Side-chain preferences of a minibinder against an EAL domain-containing protein

A glutamate stood out at the binding site, its charge interrupting a run of hydrophobic residues on a β-strand. The target was an EAL domain-containing protein from Gammaproteobacteria, and the binder had 75 residues. All structures and effects described here were predicted by a model, and none was tested experimentally.

Target sequence: MGSPDGYTKIILEVTEHSRILDYPEFRNAVQVIRKMGARLAIDDAGSGYASLQHVIELDADIIKLDLNLIRNIHCDYKKQALAAALVSYAHRVKAQVVAEGVESQEEFSVLKDLKIDKVQGYLIGKPEPWPSVS

Starting binder sequence: MKKLTKEEALEKLREIAELAERAGDDEIDALEILRKLAPLMKAIAASGLDIEEVFKEEEKRVKPRGALIYFRFAN

Backbone model:
């Protein structure tokens, strides 16, 4: 009955450097840690096949888009398509998508249209226009 | 069962963090890290320690340098 509030602030991030030889066993281990209040994030999603394999094989709570996917996304149709696919996937499995390292309004606008949940510490779960125009 | 002190919990967590830091050398499976972490988390909770405080203190001591798994706190 008790709330696991003490564990919800712990995020374990798996990076593209993470070597995972046995995904079923890894998923089982994550479930144990998740029951204790920790969340799993996949970092650098979209940076290559290894990061996409982690996205597909793991039940992450948070999917963090790779910086290179975000950079100049507004003028790169392939980046937009990949990001859209990752967001669609994440939301179907009830994961949040985070974009860190956004540097321009054009990048921000595309990410907002793609329904990204957080941008550089912002929470973008609400249907608002741009949080700040200044 | 013997309760962990905060210092014992930090020492054990540091050992796991050092192992995770070396994981970029292709010798260490990320599963091994989780298999060590889960029992420690259970022991910390069973000892009545503030698990977020323990992890937060260790995060201050360990800088990410290509480790397989980072500890991060959602502030």

At the outset, binder residues 70, 72 and 74 formed backbone hydrogen bonds with that target glutamate, Glu13, and with Ile11 and Lys9 on the same strand. The binder's second helix lay against target Phe26, Ile33 and Met36, and its third covered target Ile10.

The first design combined Ile69Pro, Tyr70Glu and Arg72His. Ile69 had only grazed the target, whereas Tyr70 had touched target Glu13 and Thr15, and Arg72 had formed salt bridges with target Glu13 and Glu100. It ranked lower than the start, with no reliable binding geometry. Removing a positive charge and adding a negative one probably suited this acidic patch poorly.

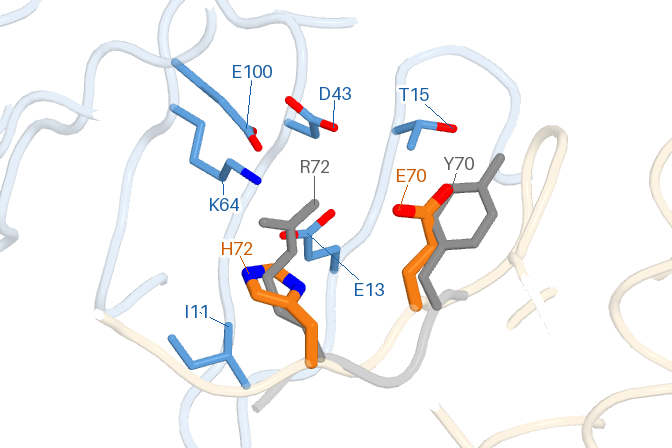
Arg72His and Tyr70Glu near target Glu13, Asp43 and Glu100, with old side chains gray, new ones orange and target residues blue. Only one of the repeated predictions is pictured each time, with dashes for its possible hydrogen bonds; some don't hold up in repeat predictions, and the text doesn't count them.

Asp25Pro altered a loop residue without steady contacts, while Tyr70Lys replaced the ring lying on target Glu13 and Thr15. Predicted affinity rose, and this became the running best. Lys70 kept the strand pairing and formed a salt bridge with target Asp43, a plausible source of the gain, although Pro25 may have helped by stiffening its loop.

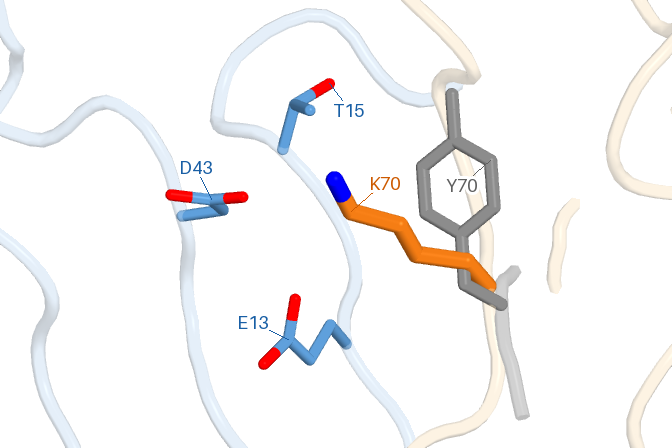
Tyr70Lys with target Glu13, Thr15 and Asp43.

In the second helix, Ala30Ile and Met41Phe changed residues that had touched target Arg19 and Phe26, and Ile33 and Met36, respectively. The design ranked lower. Ile30 reached more of the target, but Phe41 lost target Ile33 and binder Leu31 lost target Phe26, suggesting that the added bulk disturbed the helix's fit.

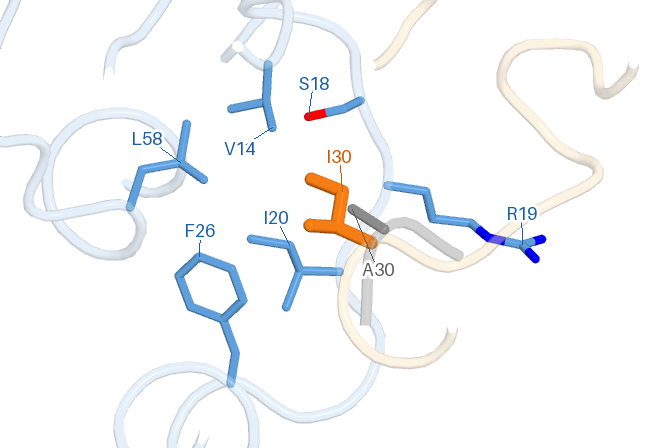
Ala30Ile among target Val14, Ser18, Arg19, Ile20 and Phe26.

Asp29Asn and Phe71Leu replaced a loop residue resting on target Leu21 and a strand residue resting on target Leu12. Predicted affinity fell sharply, and the binder could not be placed with confidence. Either the charge or the ring may have been needed.

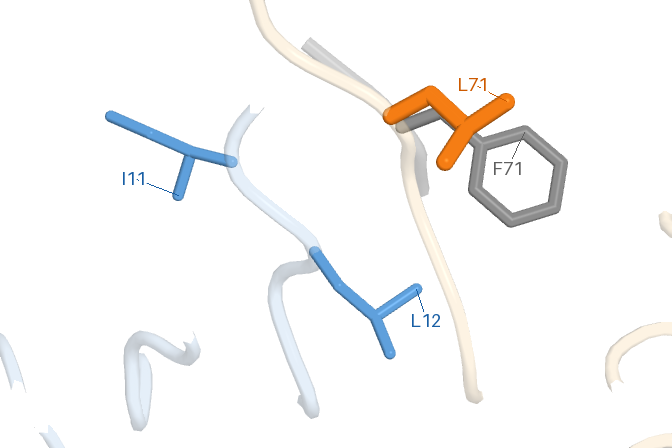
Phe71Leu beside target Ile11 and Leu12.

Asp26Glu, Ala45Val and Glu52Lys came next. Asp26 had hydrogen-bonded through its backbone to target Arg19, Ala45 had brushed target Met36, and Glu52, in the third helix, had touched target Thr8. The design ranked higher and was carried forward. Lys52 met target Pro4, while binder Lys70 gained a salt bridge with target Glu13 and binder Phe73 reached target Thr8 and Ile10, perhaps reflecting a better-seated strand.

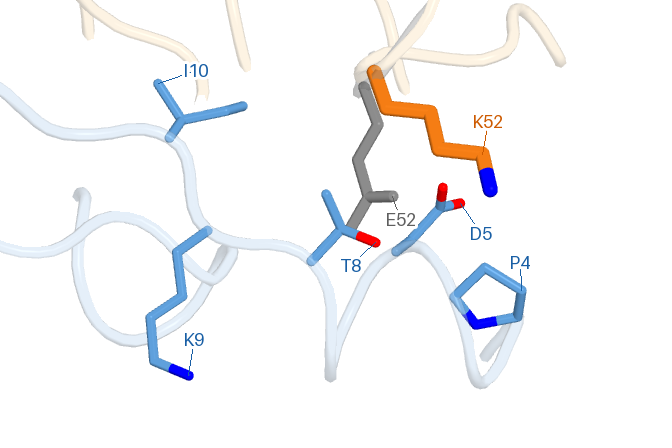
Glu52Lys near target Pro4, Asp5 and Thr8.

Leu34Ile changed a helix residue nestled among target Leu12, Phe26, Ala29, Val30 and Ile33, and was accompanied by Phe55Met and Ile69Glu, at contacts with target Ile10 and Val14. This design ranked far lower and gave no dependable complex. A β-branched residue in the pocket, a lost ring or a charge against a nonpolar surface could each have been responsible.

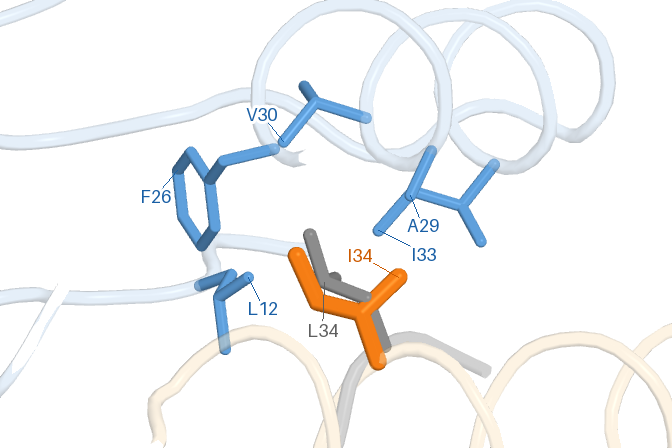
Leu34Ile among target Leu12, Phe26, Ala29, Val30 and Ile33.

Glu27Gln, Ile51Thr and Lys52Asp replaced residues that had skimmed target Arg19 and touched target Ile10 and Pro4, respectively. Predicted affinity held level, and the running best stood. Gln27 and Asp52 made hydrogen bonds to the target backbone, but the recent gains at binder Lys70 and Phe73 disappeared, possibly cancelling any benefit.

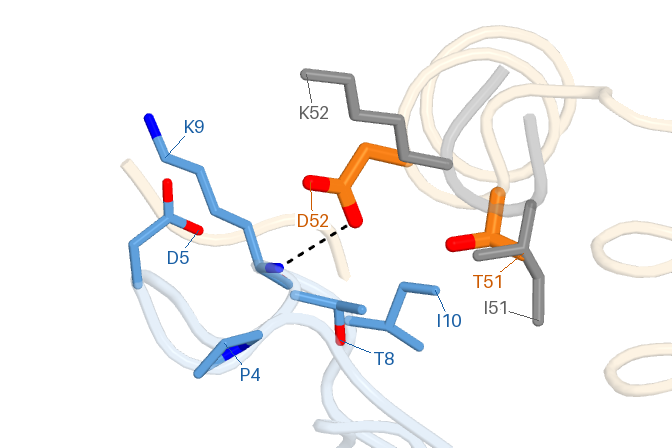
Lys52Asp and Ile51Thr with target Pro4, Thr8, Lys9 and Ile10.

Lys42Gln altered a helix contact with target Met36, and Phe73Leu a strand residue spread across target Thr8, Lys9 and Ile10. With this pair predicted affinity rose, and both were retained. Gln42 still touched Met36, Leu73 kept only Thr8, and binder Lys52 gained a hydrogen bond to the backbone of target Thr8. The smaller leucine may have let its neighbours settle.

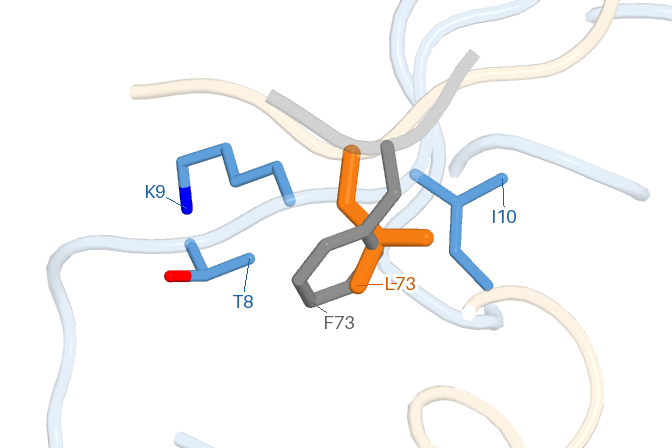
Phe73Leu against target Thr8, Lys9 and Ile10.

Leu68Arg and Lys70Pro replaced residues whose backbones had bonded to target Ser18 and Glu13. A large fall in predicted affinity followed. Arg68 lost the Ser18 bond and scarcely reached target Thr15. Pro70 kept a backbone bond with Glu13, but proline lacks an amide hydrogen and may have strained the pairing.

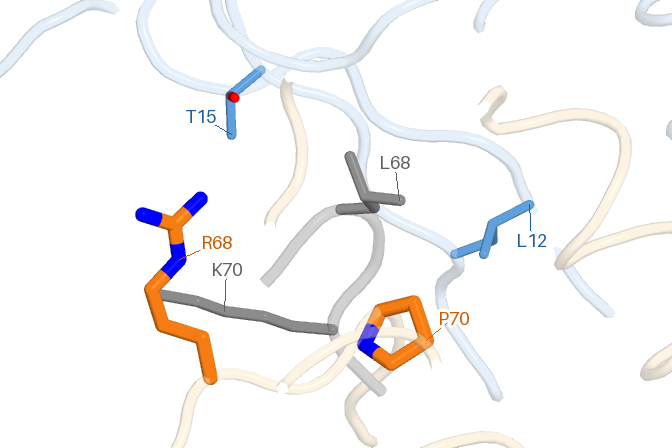
Leu68Arg and Lys70Pro near target Leu12 and Thr15, with the old binder laid onto the new pose.

Phe55Val, Arg72Met and Leu73Tyr changed, respectively, a contact with target Ile10, a salt bridge with target Glu13 and a contact with target Thr8. The design ranked far below the running best, and its placement was uncertain. Thinner cover over Ile10 and the loss of a polar partner for Glu13 were possible causes.

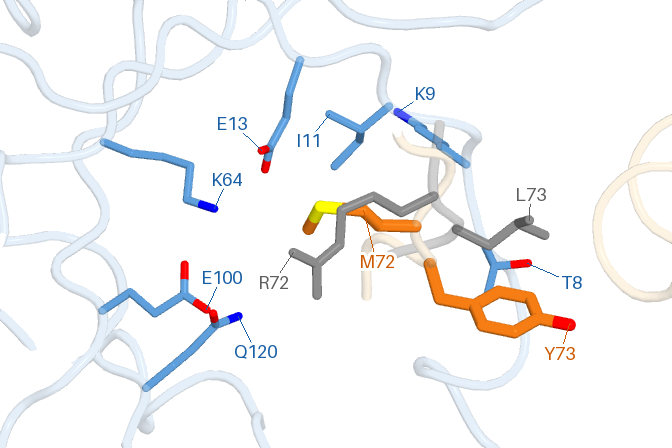
Arg72Met and Leu73Tyr with target Thr8, Ile11 and Glu13.

Ala23Gly and Gly24Pro, at loop positions without steady contacts, were combined with Ile51Leu, on target Ile10. The ranking was essentially unchanged, and none was kept. Leu51 still lay on Ile10, so either aliphatic shape seemed acceptable there.

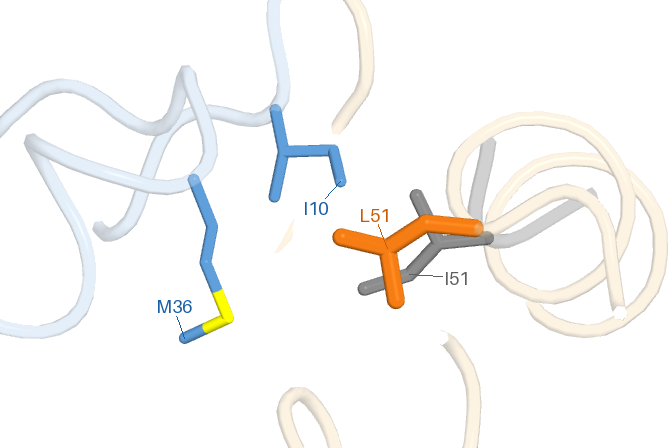
Ile51Leu near target Ile10 and Met36.

Phe55Trp enlarged the ring on target Ile10, and Leu73Val shortened the side chain on target Thr8. Predicted affinity fell. Trp55 added a hydrogen bond to the backbone of target Ile11, but Val73 made only marginal contact, a loss that may have outweighed it.

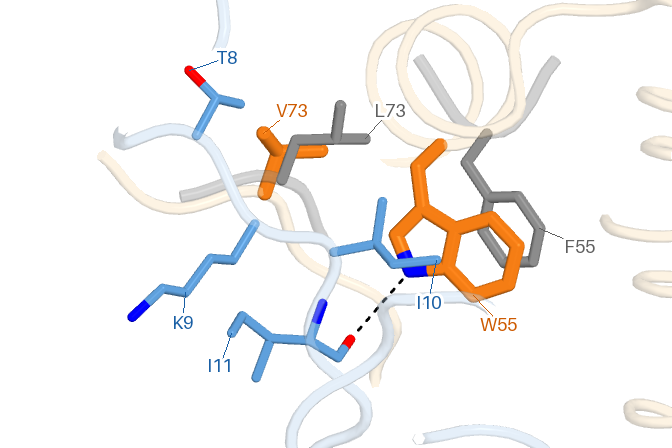
Phe55Trp and Leu73Val along target Thr8 to Ile11.

Ala38Gln changed a residue lying loosely against the target's helix, while Lys52Ser and Ala74Asp changed residues bonded to the backbone of target Thr8 and Lys9. The combination ranked lower. Although Gln38 touched target Val32 and Asp74 formed a salt bridge with target Arg39, Ser52 lost the Thr8 bond, and the new contacts apparently did not compensate.

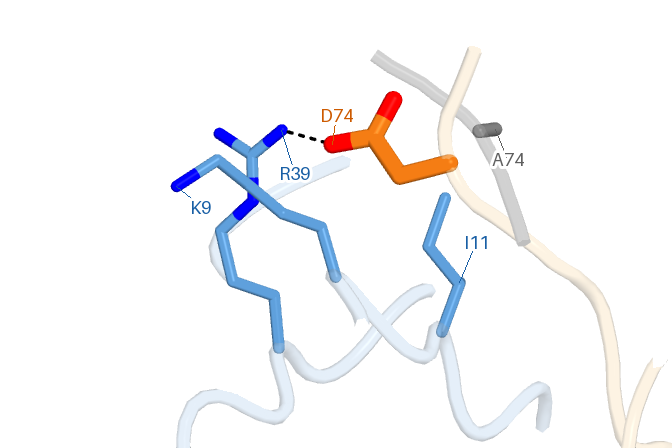
Ala74Asp with target Lys9, Ile11 and Arg39.

Ala43Gln, at a helix position without steady contacts, accompanied Arg72Tyr. The arginine had lain on target Ile11 and paired with target Glu13, close to the like charge of target Lys64. The design ranked higher and became the running best. Tyr72 kept the packing and hydrogen-bonded to Glu13, probably satisfying the acid without repelling Lys64. Gln43 made no steady contact, though its effect was not isolated.

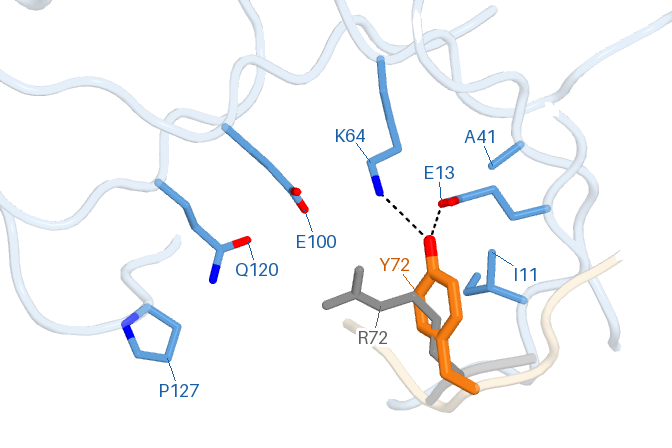
Arg72Tyr among target Ile11, Glu13, Lys64 and Glu100.

Ala38Val and Ile51Leu varied helical contacts with target Ile33 and Ile10. Predicted affinity hardly moved, and neither was adopted. Val38 reached target Val32 while binder Leu34 lost target Ile33, which looked like an even exchange.

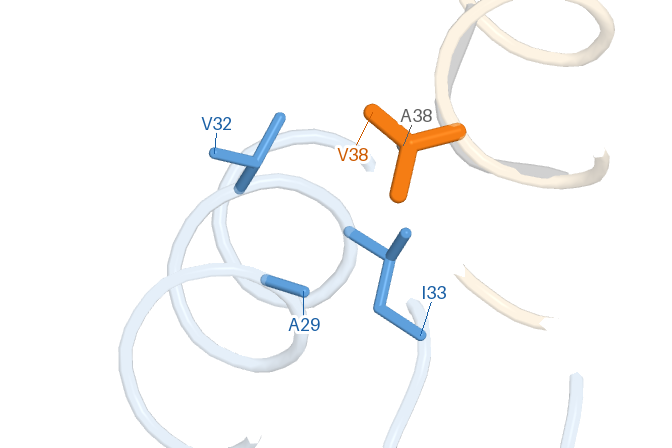
Ala38Val facing target Ala29, Val32 and Ile33.

Asp50Ser and Lys56Arg replaced residues just before and within the third helix, neither in steady contact with the target. The design ranked about level, leaving the running best in place. Arg56 formed a salt bridge with target Asp5, perhaps too exposed to water to contribute much.

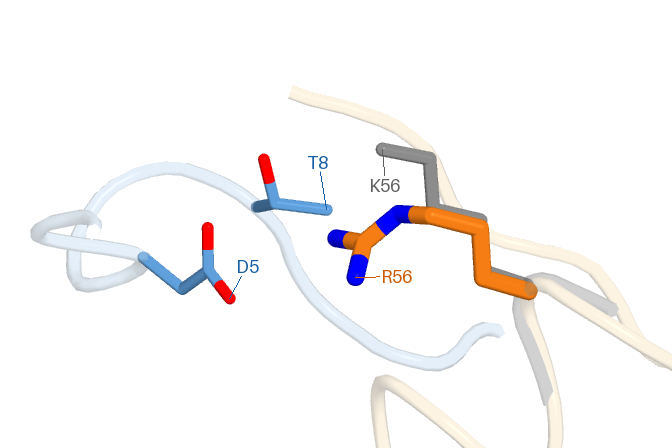
Lys56Arg near target Asp5 and Thr8.

Lys56Arg recurred with Leu19Glu and Glu58Ala, all at helix positions lacking steady target contacts. This time predicted affinity fell. The bridge to target Asp5 formed again, but binder Pro25 and Asp29 lost their contacts with target Arg19. The other two substitutions may have unsettled the binder's own fold.

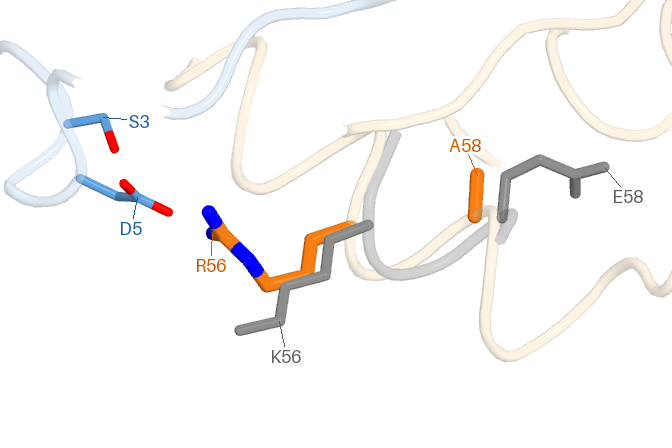
Lys56Arg and Glu58Ala with target Ser3 and Asp5.

Ala38Tyr and Ala74Pro replaced alanines that had touched target Ile33 and paired with the backbone of target Lys9. The design ranked far lower. Tyr38 spread over target Val32, Ile33 and Met36, but Pro74 lost the pairing, and binder Lys52 and Asn75 lost their bonds to target Thr8. Fraying of the strand's end was a likely cause, though the tyrosine's bulk could have contributed.

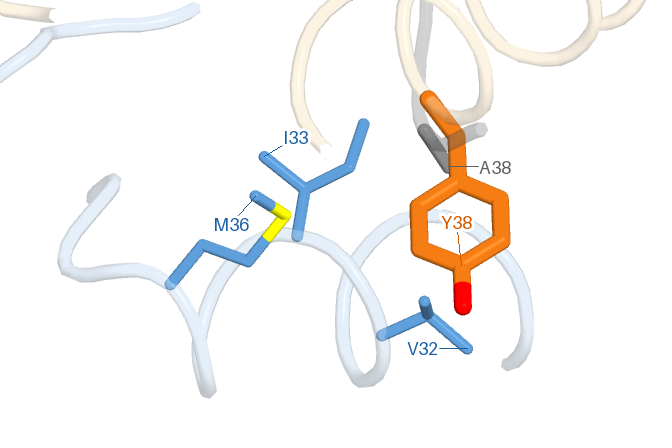
Ala38Tyr against target Val32, Ile33 and Met36.

Tyr72Trp and Leu73Ala altered strand neighbours that had touched target Ile11 and Glu13, and Thr8 and Ile10, respectively. Predicted affinity fell below that of the running best. Trp72 no longer engaged Glu13 and Ala73 hardly reached the target, suggesting that the hydroxyl, the leucine's reach or both had mattered.

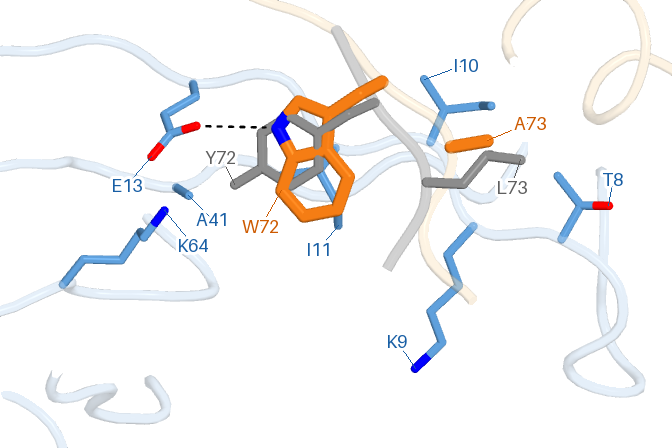
Tyr72Trp and Leu73Ala with target Thr8, Ile10, Ile11 and Glu13.

The best design overall carried Asp25Pro, Asp26Glu, Lys42Gln, Ala43Gln, Ala45Val, Glu52Lys, Tyr70Lys, Arg72Tyr and Phe73Leu. It ranked far higher than the start, and its interface was predicted with confidence.

Final binder sequence: MKKLTKEEALEKLREIAELAERAGPEEIDALEILRKLAPLMQQIVASGLDIKEVFKEEEKRVKPRGALIKFYLAN

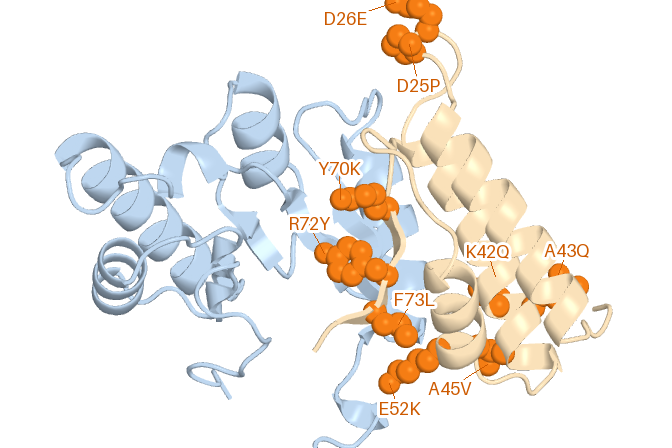
The final complex, with the target pale blue, the binder pale orange and side chains that differ from the start as orange spheres.

Taken together, the predictions favored a binder strand paired with the target through positions 70, 72 and 74. On it they favored lysine at 70 near the target's acids, phenylalanine at 71 on target Leu12, tyrosine at 72 as a neutral hydrogen-bonding partner for target Glu13, and a medium-sized leucine at 73. In the binder's helices, the preferred arrangement kept a small Ala30, set hydrophobic Leu34 and Met41 against the target's helix, and covered target Ile10 with Phe55 and an aliphatic residue at 51, while Lys52 reached the target backbone.

Because substitutions always came in groups, these assignments remained inferences. The predictions nevertheless weighed against proline in the pairing strand, acidic residues at 69 or 70, added bulk at 30 and 41, and side chains smaller than leucine at 73. New peripheral salt bridges brought no evident gain in predicted affinity.